The target was a bacterial 1,4-dihydroxy-2-naphthoyl-CoA hydrolase.

Target sequence: MAFVYYRTVHFADTDAAGVVYFANLLSICHEAYEASLAATHIALPQFFRSQTVAIPIAHAAIDFFQPLTCGQTLGVHLVPQASAKPSEFVITYQIYGVTHPEAVDARDRPVATATTRHVCINPSLRHRQDLPAAMVHWLNTWAEGA

Starting antibody Fv, with heavy (H:) and light (L:) chains each numbered sequentially: VH: QVQLQESGPGLVKPSETLSLTCTVSGFSISKYFWHWVRQAPGKGLEWLGVILTKGETYYNTPFTSRLTISVDTSKNQFSLKLSSVTAADTAVYYCARSEEVYLDHWGQGTLVTVSS VL: EIVLTQSPDFQSVTPKEKVTITCRASQSVGSVLHWYQQKPDQSPKLLIKHVMILQSGIPSRFSGSGSGTDFTLTINSLEAEDAATYYCQQNYSSPLTFGQGTKLEIK

Predicted structure:
């Protein structure tokens, strides 16, 4: 099944030109990531405070196809993908505009996309390690065709 | 269309095990998350726990020692067992479905009374 | 555990009036906040998902807003059939929790 996170763009998300700054779009995508972890009951405080597991982002990329402005509602579609390396995964985000809650647009194109690559490490030893079982379950839950 | 129906005894004696089954029709049980929620008379909604698509279970903290949620895919059913019940466990019990983070389909509820 | 506090607990309202119900979370739930309607002797019914998205079949007089810790359910031009108890719910952090409920009664 696929995970979707709905979020309204706030003034704080925009820059002086009134459009979403790219770092703030990544922050919105991270909210979707956190919500997807919680939906599979990963305890976020324990997950982010672990002394034996950390999963930092090693790479991030964004493409904007339209400017995003305050008051827009976004549907953030999160799809994780397994990597050839068992210590890594990639998340692809497809961001769509929701123009009216009761009116469904026939739009088939995102207004922005983002990609993040995540690497599982032992934070004390600073070396790679395989994903923990909880993250494998999360990956299998939200991966397309899971 | 998805339909959920709770079934089981309406009366349970203190210290015994409350056992309920939710029968799912109109869709495969293996594709969604399945919850139990209860509501004591005149009170609000209380989440008991969930079983995920791969069989992992998560229980609300007060129930971790007494609650078992299980699924029978061959019958398209999932069940609740709550051991060592007291009068405080008297409630309407609902089964519910989620895809993600909200409960989009609910059973009609079944009242279970714990009384000697 | 995230506590959701609704306000008011009870409100007696006149048909056609605008009704506002608030839900405050003890810590941020992002946009993972949903609303349910429960009529007497019925099961809860999903009303609004993800703060502002109406569930299919829900009248447009219902709307939702908010983010983070402060959320609002609004009923524009109340109908007699809207007499019910309303609950907010989060699943941003396990365990899943509900607000204590807001009962609306028609004058």
């Amino acid at each position: 099944m696929a995970f979707v996170y709905y979020r309204t763009v706030h003034f704080a998300d925009t820059d002086a030109a009134g459009v979403v700054y790219f770092a703030n779009l990544l922050s919105i995508c991270h909210e979707a990531y956190e919500a997807s972890l919680a939906a599979t009951h990963i305890a976020l405080p324990q997950f982010f405070r672990s002394q034996t597991v950390a999963i930092p982002i090693a790479h991030a990329a964004i493409d904007f196809f339209q400017p995003l402005t305050c008051g827009q509602t976004l549907g953030v579609h999160l799809v994780p993908q397994a990597s050839a390396k068992p210590s890594e995964f990639v998340i692809t985000y497809q961001i769509y505009g929701v123009t009216h809650p009761e009116a469904v647009d026939a739009r088939d194109r995102p207004v922005a996309t983002a990609t993040t690559r995540h690497v599982c490490i032992n934070p004390s030893l600073r070396h790679r390690q395989d994903l923990p079982a909880a993250m494998v379950h999360w990956l299998n839950t939200w991966a397309e065709g899971a | 269309q998805v339909q959920l129906q709770e079934s089981g005894p309406g009366l349970v004696k203190p210290s015994e095990t409350l056992s309920l089954t939710c029968t799912v029709s109109g869709f495969s049980i293996s594709k969604y998350f399945w919850h139990w929620v209860r509501q004591a008379p005149g009170k609000g909604l209380e989440w008991l726990g969930v079983i995920l698509t791969k069989g992992e279970t998560y229980y609300n903290t007060p129930f971790t020692s007494r609650l078992t949620i299980s699924v029978d895919t061959s019958k398209n059913q999932f069940s609740l067992k709550l051991s060592s019940v007291t009068a405080a466990d008297t409630a309407v019990y609902y089964c519910a479905r989620s895809e993600e983070v909200y409960l989009d389909h609910w059973g009609q509820g079944t009242l279970v009374t714990v009384s000697s | 555990e995230i506590v959701l506090t609704q306000s008011p607990d009870f409100q007696s309202v006149t048909p056609k009036e605008k009704v506002t119900i608030t839900c405050r979370a003890s810590q941020s739930v992002g946009s993972v906040l949903h609303w349910y309607q429960q009529k007497p002797d019925q099961s809860p019914k999903l009303l609004i998902k993800h703060v502002m998205i109406l569930q299919s079949g829900i009248p447009s007089r219902f709307s939702g807003s908010g983010s983070g810790t402060d959320f609002t359910l609004t009923i524009n031009s109340l109908e007699a059939e809207d007499a019910a108890t309303y609950y907010c719910q989060q699943n941003y952090s396990s365990p899943l929790t509900f607000g204590q409920g807001t009962k609306l009664e028609i004058k």

None of these binders was made or tested; all structures and binding effects are predictions.

The first design, H:V50->A + L:M52->I + L:S93->I, was predicted to reduce affinity compared with the starting antibody. Originally, H:V50 rested against target H41, L:M52 lay against target Y6 and T73, and L:S93 grazed target A38. The variant could not be placed reliably on the target, so its contacts were unknown. Shortening two packing side chains may have hurt, but no single substitution could be blamed. The start remained the incumbent, the best design so far.

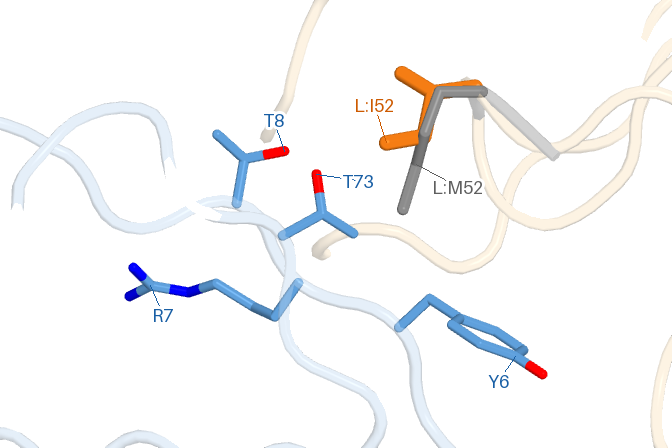
L:M52->I beside target Y6, R7, T8 and T73, with the old side chain gray, the new one orange and target residues blue. Dashes in these pictures mark polar contacts in a single prediction; some don't hold up in repeat predictions, and the text doesn't count them.

With H:V101->T, predicted binding came out stronger than for the incumbent. This CDR-H3 position packed against target A39 both before and after, while H:F33 gained a contact with target T40. Threonine keeps valine's branched shape but trades a methyl for a hydroxyl, which may have suited a partly exposed spot. The substitution was carried forward.

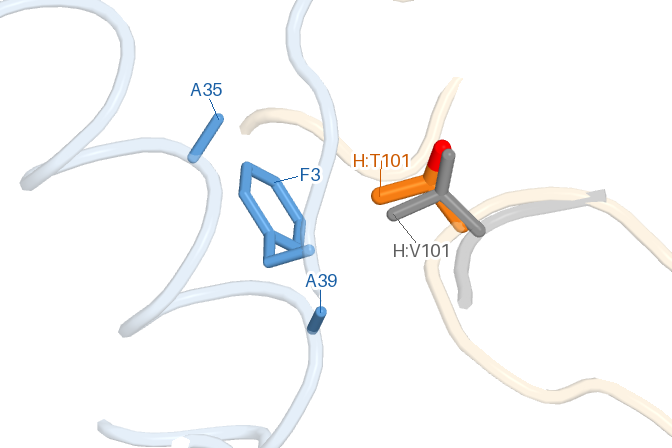
H:V101->T near target F3, A35 and A39.

For H:F33->W, computed affinity was far lower than the incumbent's. The CDR-H1 phenylalanine had nestled among target M1, T40, T141 and W142, whereas the tryptophan design gave no dependable binding arrangement. The larger double ring probably did not fit that space, and phenylalanine stayed.

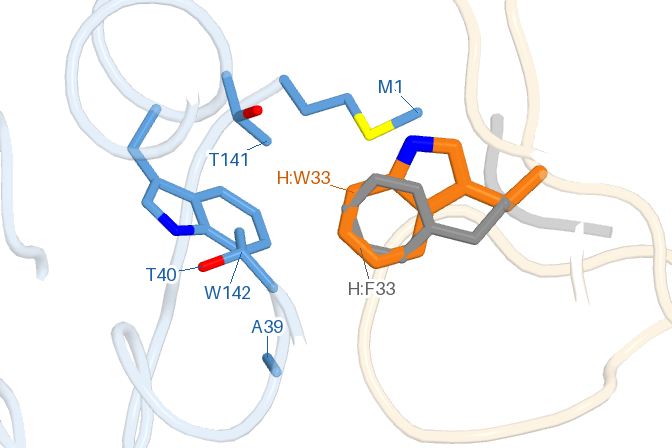
H:F33->W among target M1, T40, T141 and W142.

The H:L52->R variant was modelled to bind much worse. Leucine in CDR-H2 had leaned on target T40; with arginine, the structure of the complex was uncertain. A long, charged side chain is costly to shield from water and may have been a poor substitute for compact nonpolar packing. The design was dropped.

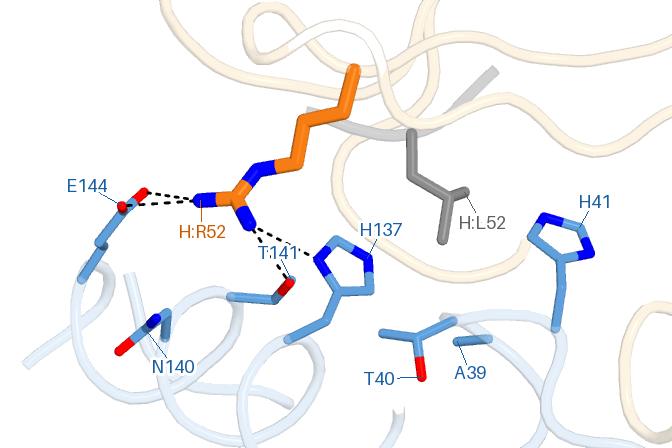
H:L52->R near target T40, H41, H137 and T141.

For the L:G30->K variant, the predicted strength of binding grew substantially. Glycine in CDR-L1 had only brushed target Y5, while lysine reached over to pack against target E31. The opposite charges were compatible, but no salt bridge appeared, so the benefit may simply have come from having a side chain long enough to make contact. This design became the incumbent.

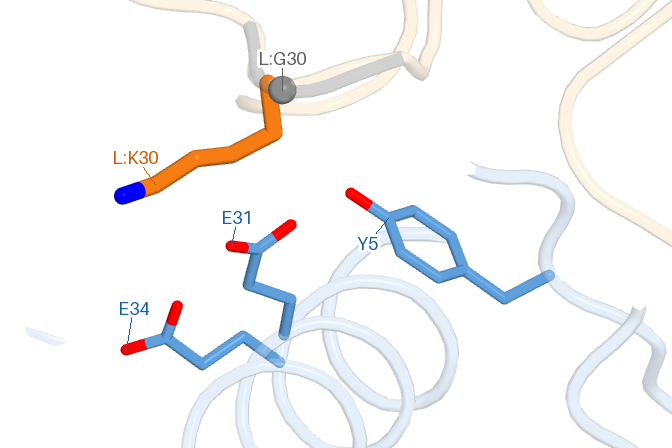
L:G30->K beside target Y5, E31 and E34.

H:S98->L was predicted to reduce affinity sharply. This CDR-H3 serine had no consistent contact with the target, and the leucine design yielded no trustworthy complex, so contacts did not explain the loss. One possibility is that the extra bulk disturbed the loop carrying H:E100 and H:T101. Serine was retained.

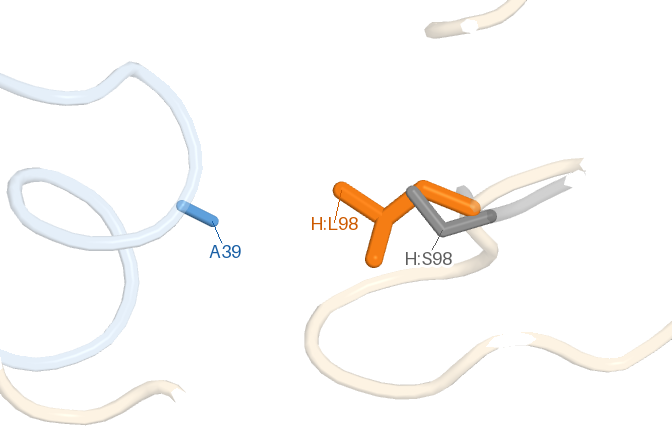
H:S98->L with target A39.

With H:E100->Q, modelled binding came out stronger. Both residues, in CDR-H3, packed against target F3 and hydrogen-bonded to the backbone of target V4, so the contacts alone did not account for the gain. Glutamine has nearly glutamate's shape without its charge, and may have been easier to bury beside an aromatic ring. It joined the incumbent.

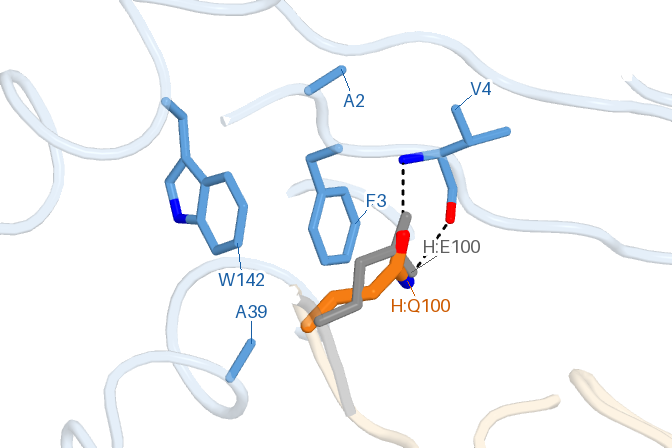
H:E100->Q near target A2, F3 and V4.

For L:M52->L + L:N91->Y + L:Y92->R, expected affinity was lower than the incumbent's. In CDR-L3, L:Y91 packed against target H41 and hydrogen-bonded to it, where asparagine had made only glancing contact. L:R92 kept the old tyrosine's packing with target E34 and L44, and replaced its hydrogen bond to E34 with a salt bridge.

However, L:L52 merely skimmed target T8 and T73, where methionine had lain against R7 and T8, and H:V50 lost contact with target H41. The new polar contacts apparently did not make up for what was lost, and none of the three substitutions was kept.

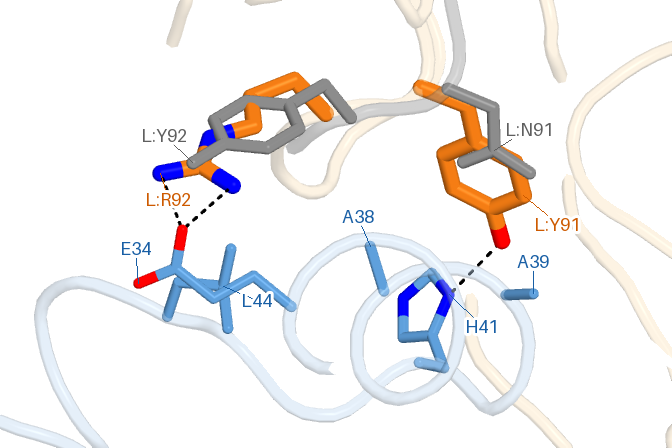
L:Y92->R and L:N91->Y around target E34, A38, H41 and L44.

The H:K31->E + H:K54->S + L:L96->I variant was predicted to bind better. Two positions that had lacked stable contacts acquired them: H:S54 in CDR-H2 met target H137, and L:I96 in CDR-L3 met target H41. H:E31, like the lysine before it, hardly reached target M1. A closer fit around the two histidines was a plausible cause, though the individual effects could not be separated. All three were carried forward.

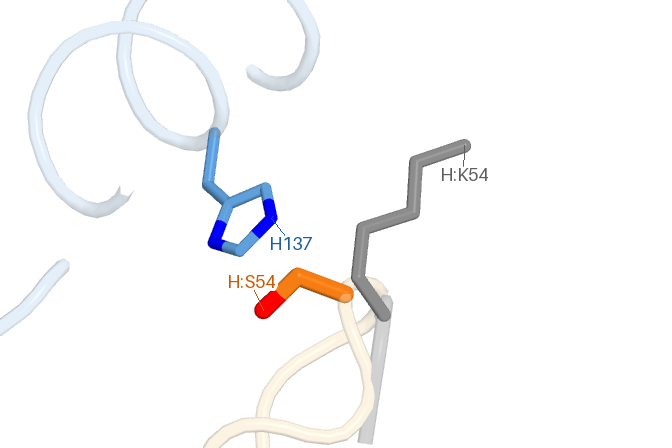
H:K54->S beside target H137.

For the L:L54->I variant, computed binding strength held about steady. Leucine and isoleucine both sat at the rim of the interface in CDR-L2, just grazing target P101 and E102. Moving a branch point probably mattered little with so slight a contact, and the incumbent stood.

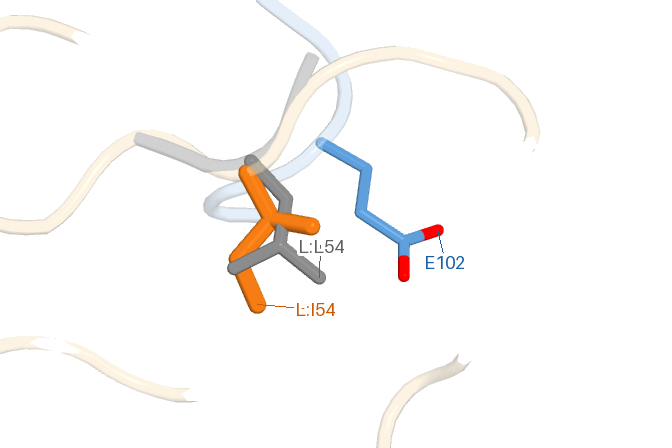
L:L54->I near target E102.

H:F33->H + L:M52->A + L:S94->G was predicted to reduce affinity greatly. H:H33 still met target M1 but let go of T141 and W142. L:A52 gave up methionine's packing across target Y6, R7, T8 and T73, and L:G94 lost serine's hydrogen bond and packing with target H41.

Elsewhere, H:E56, L:I53 and L:Y92 stopped packing against target H137, P101 and E34, respectively. H:E99 picked up contacts with target M1 and the A2 backbone, but these seemed too little to offset smaller side chains in three separate patches. The design was set aside.

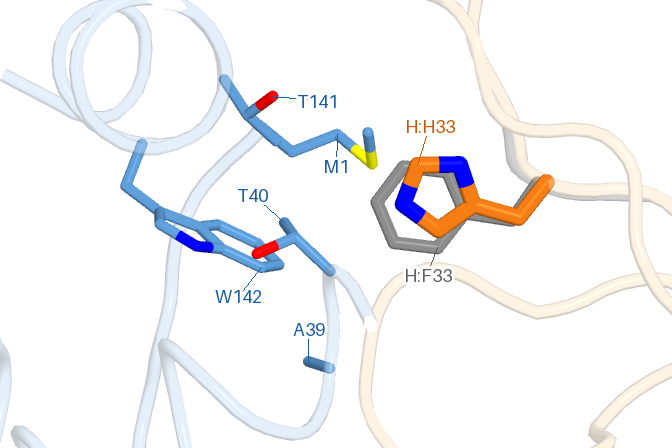
H:F33->H among target M1, T40, T141 and W142.

With H:F33->Y + L:S31->N + L:M52->F, predicted binding came out far weaker. H:Y33 kept target M1 but exchanged T141 and W142 for T40, H41 and a hydrogen bond to H137. Nearby, H:W47, H:L52 and H:E56 lost their packing against target H41, T40 and H137, respectively, suggesting that the added hydroxyl repositioned the ring at its neighbours' expense.

L:N31 lost serine's side-chain hydrogen bond to target Y5, and L:F52 no longer reached target T8, although L:V32 gained a contact with target A35. Any of the substitutions could have contributed, and the incumbent was unchanged.

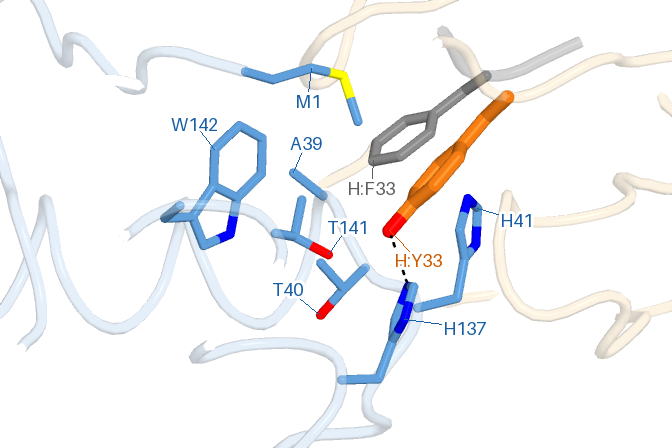
H:F33->Y with target M1, T40, H41, H137, T141 and W142.

For L:K30->Y, modelled affinity was similar to the incumbent's. Tyrosine packed against target E31 as lysine had, while L:I53 lost its contact with target P101. That a neutral ring did about as well suggested that reach mattered more here than positive charge. Lysine stayed.

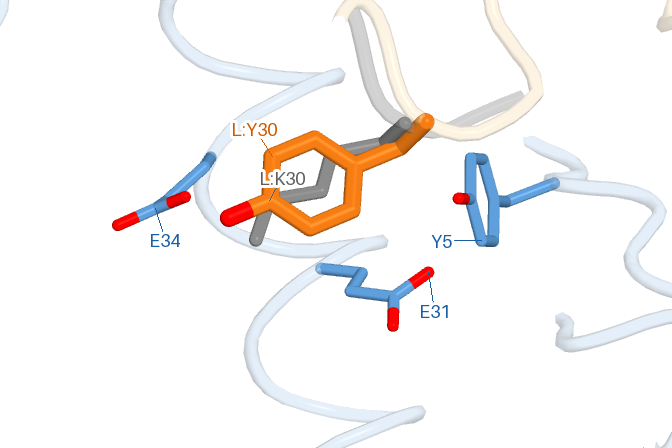
L:K30->Y beside target Y5, E31 and E34.

The H:E31->K + H:S54->A + H:G55->D variant was expected to bind about as well as the incumbent. The restored H:K31 packed against target M1, which glutamate had only brushed. H:A54 preserved serine's contact with target H137, and neither H:G55 nor H:D55 engaged the target consistently. Unless opposing effects cancelled, neither the charge of H:E31 nor the hydroxyl of H:S54 was essential. The incumbent was kept.

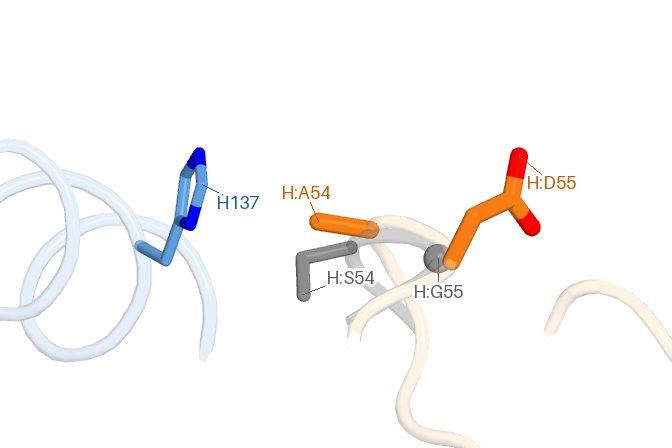
H:S54->A and H:G55->D near target H137.

For the L:L54->W variant, predicted binding persisted at about the same strength. Tryptophan settled against target P101, where leucine had only skirted P101 and E102. An extra contact on this peripheral loop seemed to be worth little, and the substitution was not adopted.

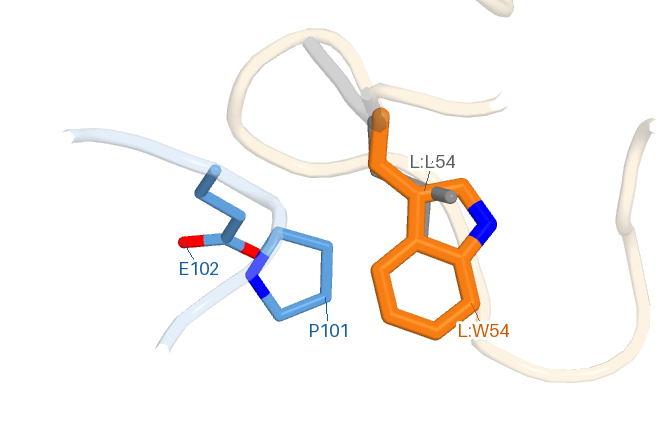
L:L54->W beside target P101 and E102.

H:F33->Y + H:E56->I + L:S31->N was predicted to reduce affinity by a wide margin. H:Y33 again left target T141 and W142 for T40, H41 and a hydrogen bond to H137, while H:I56 lost both the hydrogen bond and the packing that glutamate had made with that residue. L:N31 gave up a hydrogen bond to target Y5 but touched R7, and L:V32 again reached target A35.

H:W47, H:L52 and L:M52 lost contact with target H41, T40 and T73, respectively. The recurring rearrangement cast suspicion on the tyrosine, but both designs containing it also carried L:S31->N, so its effect was never isolated. The incumbent remained.

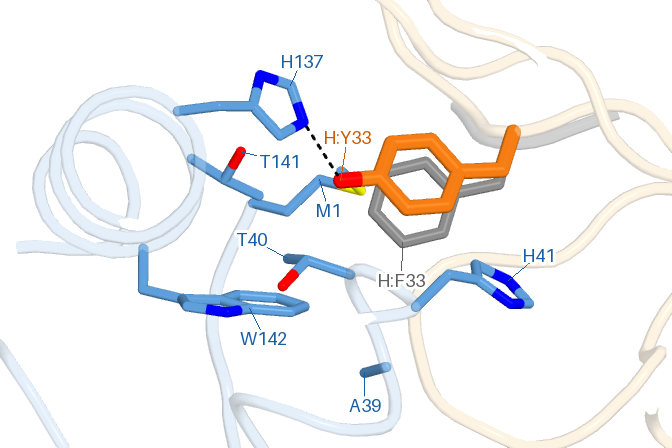
H:F33->Y among target M1, T40, H41, H137, T141 and W142.

The best design overall was H:K31->E + H:K54->S + H:E100->Q + H:V101->T + L:G30->K + L:L96->I. It was predicted to bind far better than the start, with a confidently modelled interface.

Final sequence: VH: QVQLQESGPGLVKPSETLSLTCTVSGFSISEYFWHWVRQAPGKGLEWLGVILTSGETYYNTPFTSRLTISVDTSKNQFSLKLSSVTAADTAVYYCARSEQTYLDHWGQGTLVTVSS VL: EIVLTQSPDFQSVTPKEKVTITCRASQSVKSVLHWYQQKPDQSPKLLIKHVMILQSGIPSRFSGSGSGTDFTLTINSLEAEDAATYYCQQNYSSPITFGQGTKLEIK

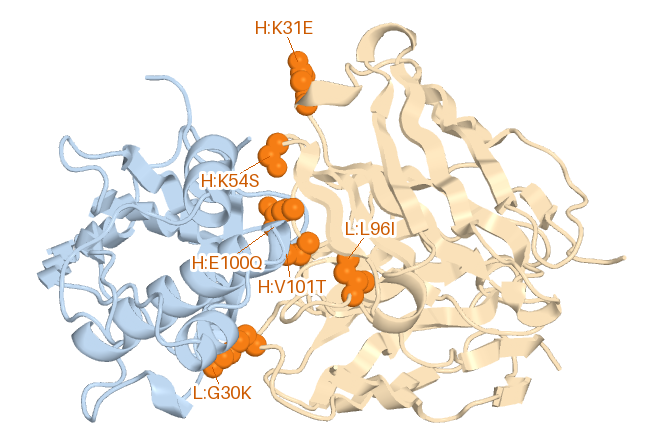
The whole final complex, with the target pale blue, the binder pale orange and side chains that differ from the start shown as orange spheres.

On the heavy chain, the predictions favored closely fitted nonpolar side chains: H:F33 against target M1, T141 and W142, and H:L52 against target T40. Target H41 was surrounded by H:W47, H:V50, H:Y58 and L:I96, with a hydrogen bond from L:S94. Target H137 was best served by a small residue such as H:S54 alongside the hydrogen-bonding H:E56. In CDR-H3, the preference was for neutral polar residues, H:Q100 at target F3 and V4 and H:T101 at target A39.

On the light chain, the predictions favored lysine or tyrosine in place of L:G30, either being long enough to reach target E31. The best design also kept L:S31 hydrogen-bonded to target Y5 and Y6, the flexible L:M52 spread across target Y6, R7, T8 and T73, and L:Y92 at target E34. Peripheral L:L54 tolerated other hydrophobic residues without benefit.

The clearest things to avoid were extra bulk at H:F33 or H:S98 and arginine at H:L52. Every design that replaced H:F33 or L:M52 had weaker predicted binding, though most carried other substitutions too. New hydrogen bonds or a salt bridge did not rescue designs that gave up established packing.